# Redesigning a nanobody against a TlpA family disulfide reductase

The target is a TlpA family protein disulfide reductase from Bacteroidota: MKNLFLMLLAASLFVSCGDKVSSKERQQSSVEVEDNQSNYALDVYNFEGFESFLSRKDDKTYVINFWATWCAPCIKELPYFEIVNKKYSGNNVEVILVSLDFPKQYEKKLIPFIEKKKLESKVIALDDPKMNDWIPKIDEDWSGAIPATIIYNKDKSQFYERSFNLEELENELKQFITL

The starting binder is a 126-residue nanobody: EVQLQASGGGLVQAGGSLRLSCAASGRIDDEAIRAWFRQAPGKEREFVTAIIWLTGLPSYTDSVKGRFTISRDNAKNTVYLEMNSLKPEDTAVYYCATFTEDDYGFLTGSSDYIYWGQGTQVTVSS

Co-folded model of the target and the binder:
Amino acid sequence: MKNLFLMLLAASLFVSCGDKVSSKERQQSSVEVEDNQSNYALDVYNFEGFESFLSRKDDKTYVINFWATWCAPCIKELPYFEIVNKKYSGNNVEVILVSLDFPKQYEKKLIPFIEKKKLESKVIALDDPKMNDWIPKIDEDWSGAIPATIIYNKDKSQFYERSFNLEELENELKQFITL
Amino acid sequence: EVQLQASGGGLVQAGGSLRLSCAASGRIDDEAIRAWFRQAPGKEREFVTAIIWLTGLPSYTDSVKGRFTISRDNAKNTVYLEMNSLKPEDTAVYYCATFTEDDYGFLTGSSDYIYWGQGTQVTVSS
Repeated sequence: MKNLFLMLLAASLFVSCGDKVSSKERQQSSVEVEDNQSNYALDVYNFEGFESFLSRKDDKTYVINFWATWCAPCIKELPYFEIVNKKYSGNNVEVILVSLDFPKQYEKKLIPFIEKKKLESKVIALDDPKMNDWIPKIDEDWSGAIPATIIYNKDKSQFYERSFNLEELENELKQFITL
Repeated sequence: EVQLQASGGGLVQAGGSLRLSCAASGRIDDEAIRAWFRQAPGKEREFVTAIIWLTGLPSYTDSVKGRFTISRDNAKNTVYLEMNSLKPEDTAVYYCATFTEDDYGFLTGSSDYIYWGQGTQVTVSS
């Protein structure tokens, strides 16, 4: 009876030291920062799977941007796509950021970049090494250089092999939407 | 350790052309980024262009797009910068650099590169 009572008191003391247990759970939550990294699920497509993003016939206007973490002019313009995605969501605009980073860079660079910059636009990756095959299918005149952007709706589509400032991006987008 | 050697700079009239070369000695991963940066007098070093070695996929800053072309020669382990329609604003020291896949960071500025070549001066007279 004395040994059982001491074991129950020791169990109660461990439970009543909830600050210690909370500190351990908080440290385990801090150690599980990697779960926060794994909570960002990156969707990866080959070109066949990606093609559906280029041909939607709903009432949305899509802004498809090809970028990578190694592309300085791509990184410079990303805030403008984030602004457009938020500002024009009420006009059925959806920005999709299509990463051309290599798969080896997803965990080291791409996912940390997405989380650090708190990108709110949809990010997908296009992983298809047959670039000479699929680049012309996006636009016959595309050199393959990034940044590159497609703006389209059910009625029309335009390809841009260039970067944008905010005003330039908004001016092009307004050709596709009803304000 | 990788050594980068940039060459091909010089003095040229506005509207002229130059070809810069950056030869690498030592092993660089096929997925490495090879890049050109430039630094004008009194300015910070700025990104000009980059290429993925494996695929040849390039990127250009807006001020050079359509005038400059980056390319690679696998056999010589060399990247080139073909510079056409040169402007006085292109006057700078041009640096080649490479980033390896083992580096953690973002290629938004010069701090993301591990290996730098010595610069080569390009001077465009009006």

The site centered on a target loop running from Thr69 into a helix at Ala72 and Pro73, with Trp70 in the middle of the interface. Around it lay hydrophobic Leu100, Phe102 and Met131, a stretch from Gly144 to Pro147, polar Glu161 and Ser163, and a lysine-rich flank from Lys104 to Lys117. The nanobody reached it with all three CDR loops and part of its framework.

Nothing here was measured: the structures were predicted, and the effect of each sequence change was inferred from how a model rated the interface. Each mutant was built on the current lead and compared with it. Residues are numbered sequentially along each chain, without an antibody numbering scheme.

## E31R, A50F, I52W and L107Q

Combining E31R, A50F, I52W and L107Q greatly reduced predicted binding. The binder's Glu31 had formed a salt bridge with target Lys104, while its Ala50, Ile52 and Leu107 all rested against target Trp70. The mutant could not be placed reliably. Arginine facing lysine, or two new rings crowding the tryptophan, could each have contributed.

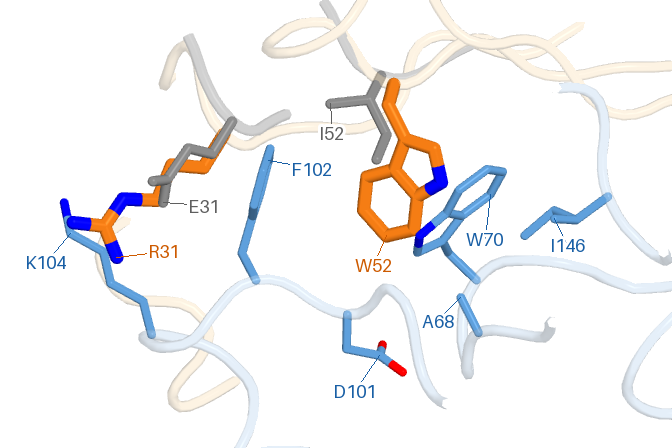
E31R and I52W overlaid on the earlier pose near Trp70, Phe102 and Lys104, with old side chains gray, new ones orange and target residues blue. These views use one predicted model apiece and draw its polar contacts as dashes; the text follows the consensus of the predictions, so the two can differ.

## I33L, S59H, T100Q and D102T

The mutant with I33L, S59H, T100Q and D102T was expected to be a much weaker binder and had no dependable pose. In the lead, CDR2's Ser59 nestled against target Trp70, Cys71 and Ile146, hydrogen bonding to the Ile146 backbone. Histidine may have been too large there, though the binder also gave up the Asp102 carboxylate that had paired with target Lys108.

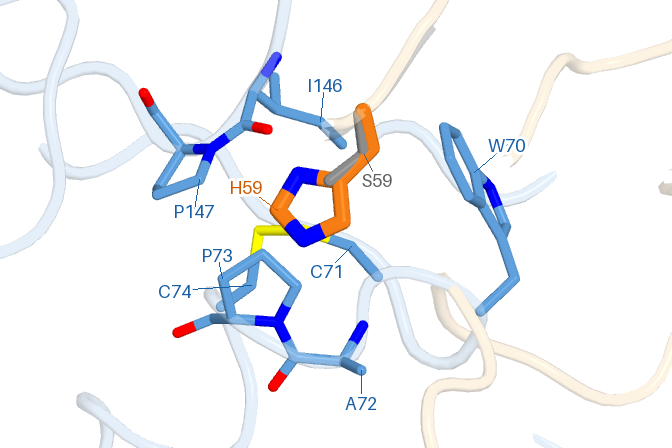
S59H overlaid on the earlier pose beside target Trp70, Cys71 and Ile146.

## S59I and F99V

With S59I and F99V, predicted binding fell sharply, and the model found no convincing placement. Isoleucine lacks the hydroxyl that the binder's Ser59 offered the target backbone. CDR3's Phe99 had only grazed target Lys109, although shrinking it might have disturbed the loop itself.

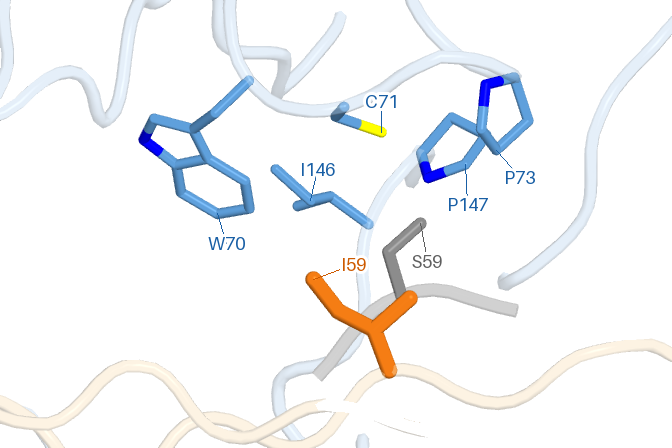
S59I with target Trp70, Cys71, Pro73 and Ile146.

## P58T

The single substitution P58T improved predicted binding and gave a new lead. Like the proline, CDR2's Thr58 made a backbone-to-backbone hydrogen bond with target Ile146. The pose shifted, and the binder lost packing from position 58 to target Ala145 and from Leu57 to target Gly144. Those losses do not explain the gain; relief from proline's rigid ring is one possibility.

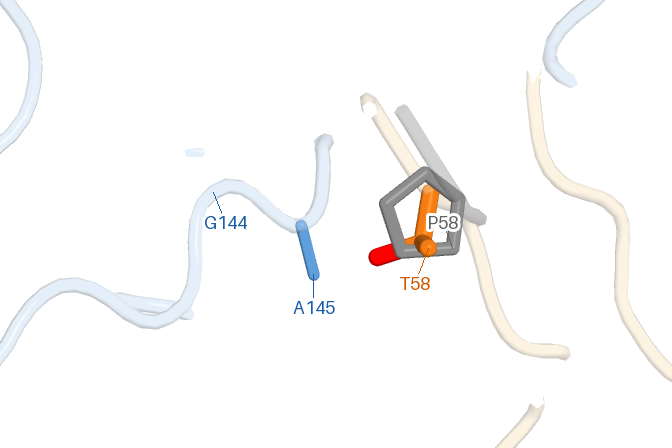
P58T next to target Gly144 and Ala145.

## A50N, S59T, Y104P and G105D

Together, A50N, S59T, Y104P and G105D made for a far weaker predicted binder, without a trustworthy pose. Threonine kept the hydroxyl at binder position 59 but added a methyl group in close quarters. Proline replaced a CDR3 tyrosine that had leaned on target Trp70, and with the neighboring glycine also gone, that loop may have changed shape.

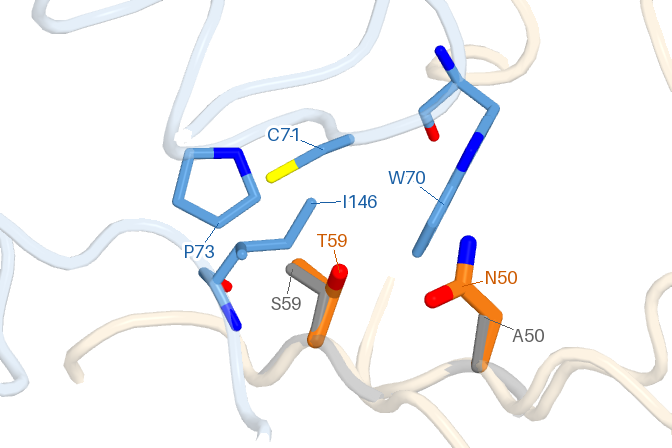
S59T and A50N overlaid on the earlier pose near target Trp70, Cys71 and Ile146.

## A32D and I52N

Predicted binding was greatly improved by A32D and I52N, and this mutant became the lead. The binder's Asn52 sat against target Trp70 and Phe102, as isoleucine had, while Asp32 just brushed Phe102. Elsewhere, binder Ile33 gained contact with Phe102, Leu57 with target Gly144, and Phe106 with target Phe113, although Ser59 left Trp70. Surrounding residues may have settled more comfortably, but neither substitution was tested alone.

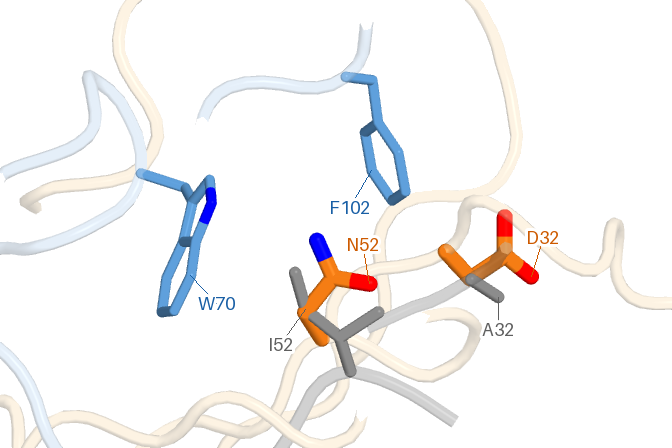
I52N and A32D beside target Trp70 and Phe102.

## S59P and L107H

S59P with L107H left predicted binding much reduced and the pose unresolved. The binder's Ser59 had been touching target Cys71, and its Leu107 target Trp70. Proline removes both a hydroxyl and a backbone NH, which could have upset CDR2's fit, while histidine offers a more polar surface than leucine.

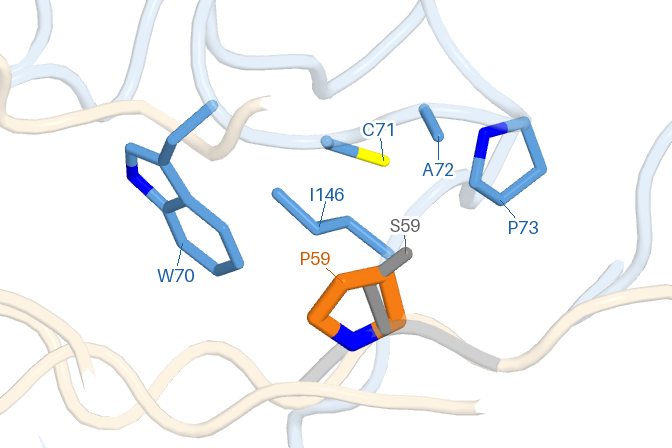
S59P overlaid on the earlier pose near target Trp70, Cys71 and Ile146.

## I33F and G105A

A much weaker binder was expected from I33F and G105A. CDR1's Phe33 still reached target Trp70 but lost the isoleucine's contact with target Phe102. In CDR3, Ala105 had no lasting partner, Phe106 moved from target Phe113 to Trp70, and Thr108 let go of target Ala72. Either added bulk or the loss of a flexible glycine could have caused this rearrangement.

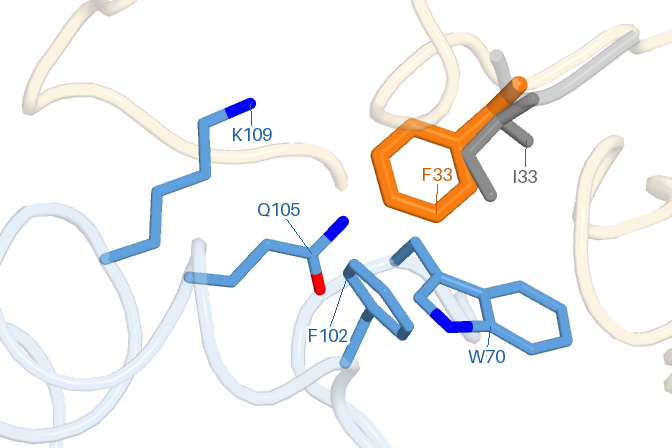
I33F with target Trp70, Phe102, Gln105 and Lys109.

## I33A and F106T

The pair I33A and F106T was expected to give a stronger binder and was carried forward. The binder's Ala33 kept only the contact with target Trp70, and Thr106 gave up phenylalanine's packing with target Phe113 and Lys117. In a shifted pose, binder Glu31 and Asn52 lost some packing, but Asp32 now lay against target Gln105 and formed a salt bridge with Lys109, despite nearing the target's like-charged Asp101. Smaller side chains may have allowed this new seating.

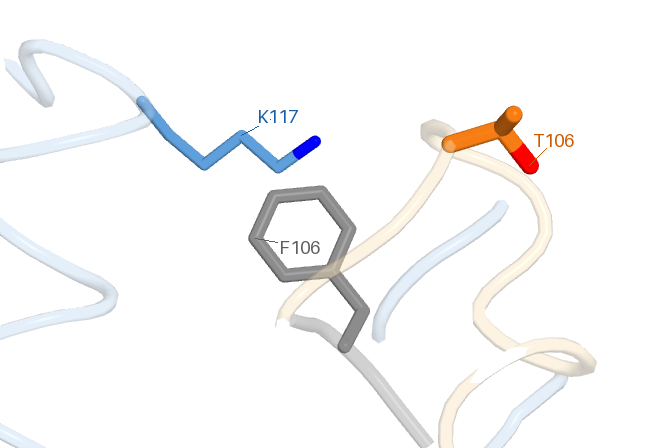
F106T near target Lys117, with the old binder overlaid on the new pose.

## D103G and Y104T

Predicted binding was essentially unchanged by D103G and Y104T, so the lead stayed. The binder's Tyr104 had rested on target Lys109 and Phe113; Thr104 merely skimmed Lys116, and Gly103 skimmed Lys109. As the pose moved, binder Glu31 gained a backbone hydrogen bond to target Gln105 while Asp32 lost its packing there. The tyrosine ring appeared dispensable.

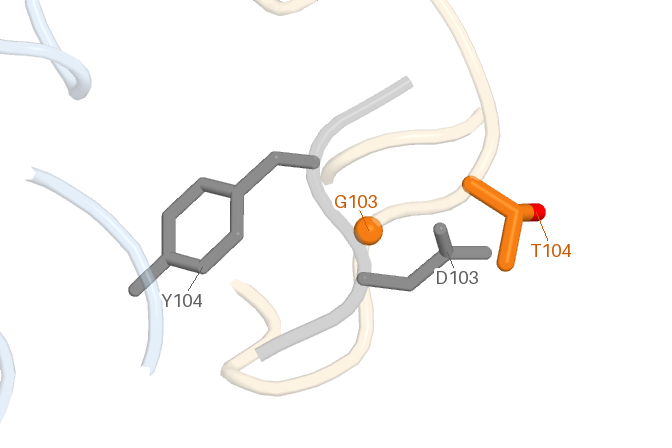
Y104T and D103G, with the old binder overlaid on the new pose and no target residue close enough to draw.

## S59K and F99I

Introducing S59K and F99I cut predicted binding severely, leaving no reliable pose. Lysine's long, charged chain seemed ill suited to the snug spot where binder Ser59 bonded to the target's Ile146 backbone. Binder Phe99 had by now settled against target Thr69, Trp70 and Lys109, so losing its ring may also have mattered.

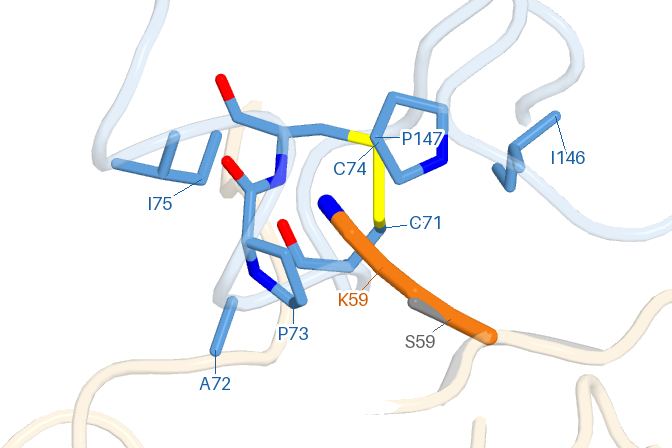
S59K overlaid on the earlier pose among target Cys71, Pro73 and Ile146.

## D30T, T58Y, S59T and F99R

The combination of D30T, T58Y, S59T and F99R was expected to bind far more weakly. It adopted a different pose, in which binder Tyr58 added packing and hydrogen bonds along target Ser143 to Ala145, and Thr59 kept the bond to the Ile146 backbone. However, binder Thr30 lost aspartate's salt bridge with target Lys108, and Arg99 kept none of phenylalanine's contacts. Extra contacts in CDR2 evidently did not compensate for the other changes.

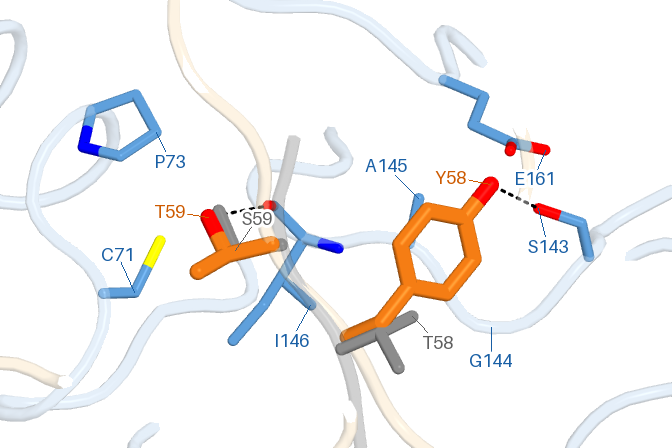
T58Y and S59T beside target Cys71 and Ser143 to Ile146.

## T100D and Y104T

T100D and Y104T made no real difference to predicted binding and were not kept. The pose shifted, and binder Thr104 lost the tyrosine's contacts with target Lys109 and Phe113. Binder Asp100 only glanced against Lys109, as threonine had, so placing an acid near a lysine was not enough to form a salt bridge.

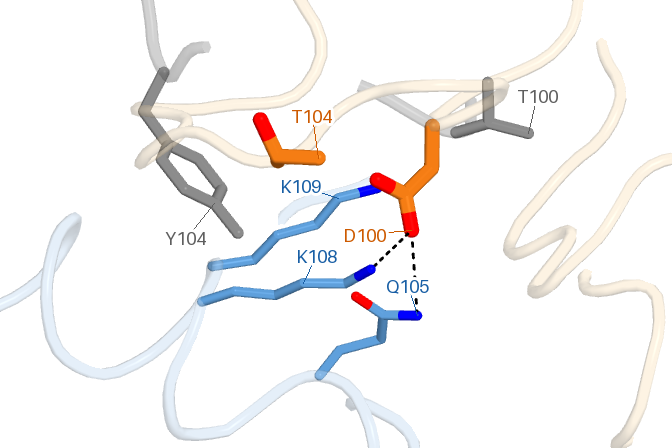
Y104T and T100D near target Gln105, Lys108 and Lys109, with the old binder overlaid on the new pose.

## S59N and Y104F

With S59N and Y104F, predicted binding dropped steeply. The binder's Asn59 touched more of the target, adding Trp70 and Pro73, but lost the hydrogen bond to the Ile146 backbone. The pose shifted and binder Phe104 moved over to target Lys108 and Pro112. Since position 104 had tolerated the more drastic change to threonine, asparagine was the likelier cause.

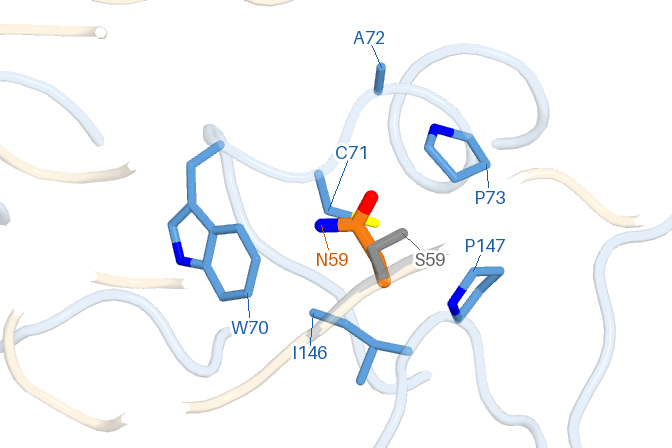
S59N with target Trp70, Cys71, Pro73 and Ile146.

## L57T and Y113L

L57T plus Y113L reduced predicted binding. CDR2's Leu57 had covered target Trp70, Leu100 and Met131; the shorter, more polar threonine touched Trp70 and Ile146 instead. CDR3's Tyr113 had hydrogen bonded to the Trp70 backbone, and leucine made no lasting contact. Either loss could account for the decline, despite a new salt bridge from binder Asp30 to target Lys104 in the shifted pose.

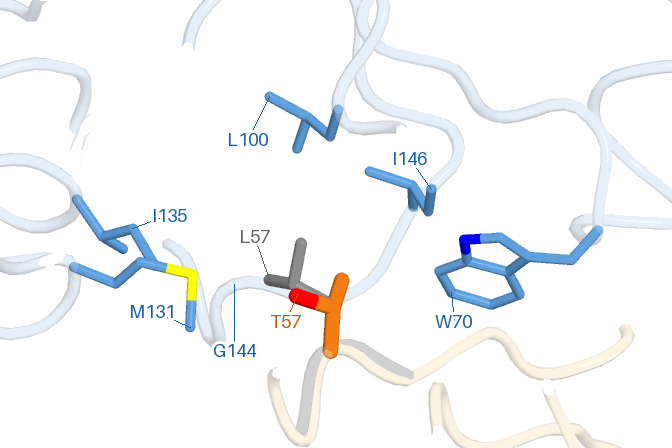
L57T among target Trp70, Leu100, Met131 and Ile146.

## D29S, L54Y, F99W and T108D

The mutant carrying D29S, L54Y, F99W and T108D was expected to be a stronger binder and took over as lead. Binder Trp99 kept the contacts with target Thr69, Trp70 and Lys109, and Tyr54 stayed on target Phe102, so broader rings may have covered the same surfaces better. Binder Ser29 had no steady partner, Asp108 lightly touched target Lys117, and Asp32 no longer sat near target Asp101. No single substitution can be credited.

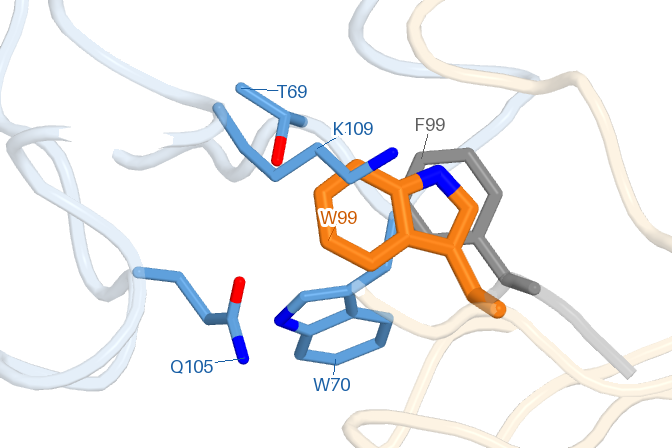
F99W against target Thr69, Trp70, Gln105 and Lys109.

## A50M and Y54I

Predicted binding was far lower with A50M and Y54I. Binder Met50 and Ile54 kept their target partners, Trp70 and Phe102 respectively, but the pose shifted. Binder Ala33 left Trp70, Asp32 left target Gln105, and Asp62 lost its bond to the target's Ser163 backbone. Leucine had served at 54 in earlier leads, which suggests that methionine's bulk was the greater problem.

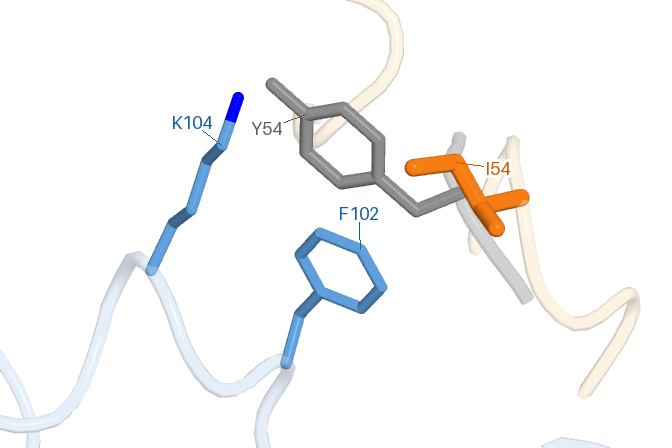
Y54I beside target Phe102 and Lys104.

## Y104T and L107G

Y104T and L107G left predicted binding about where it was, and the lead was retained. By this stage the binder's Tyr104 had no stable contact and its Leu107 only grazed target Lys116. Their replacements made similarly faint contacts in a shifted pose, suggesting that this part of CDR3 contributed little.

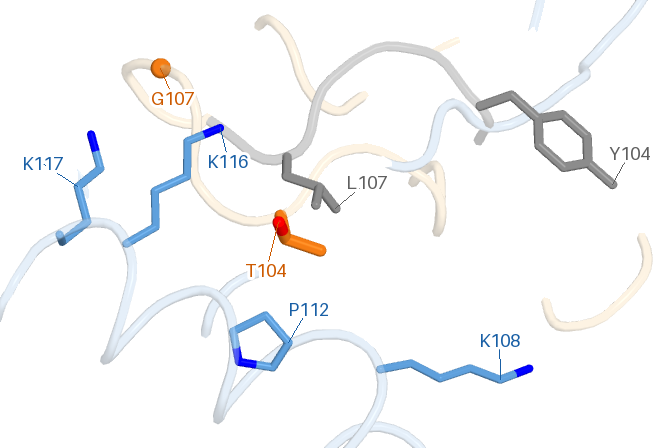
Y104T and L107G near target Lys108, Lys116 and Lys117, with the old binder overlaid on the new pose.

## The final design

The best design overall carried D29S, A32D, I33A, I52N, L54Y, P58T, F99W, F106T and T108D. Its interface was modelled with confidence, and it was expected to be a much stronger binder than the starting nanobody.

Its sequence is: EVQLQASGGGLVQAGGSLRLSCAASGRISDEDARAWFRQAPGKEREFVTAINWYTGLTSYTDSVKGRFTISRDNAKNTVYLEMNSLKPEDTAVYYCATWTEDDYGTLDGSSDYIYWGQGTQVTVSS

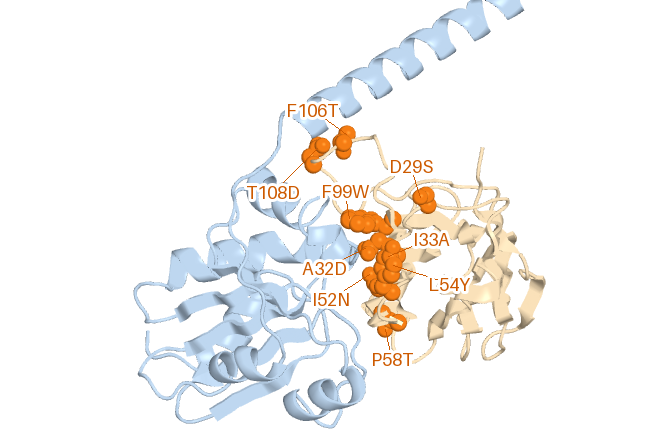
The final complex, with the target pale blue, the binder pale orange and side chains that differ from the start as orange spheres.

## What this target wants from a binder

The predictions favor a close fit around target Trp70: small alanines at binder positions 33 and 50, asparagine at 52, a large aromatic at 99, and Tyr113 bonding to the tryptophan's backbone. Next to it, target Leu100, Phe102 and Met131 suit hydrophobic cover, supplied by binder Tyr54, Thr55 and Leu57.

Along the target's Ile146 backbone, the predictions favor threonine over proline at binder position 58, and serine at 59. Every mutant that replaced this serine had much weaker predicted binding, although each carried other substitutions too.

At the edges, the modelled interface pairs binder Asp30 with target Lys104. It also uses the framework, with Phe47 on target Ala72 and Pro73, Tyr60 on Ala145, Asp62 bonding to Ser163, and Lys65 pairing with Glu161.

The predictions argue against extra bulk at binder positions 33, 50 and 59, and against giving up the ring at 99 or removing the contacts of Leu57 and Tyr113 together. Binder positions 103, 104 and 107 looked permissive in the later leads, but trimming them brought no predicted gain.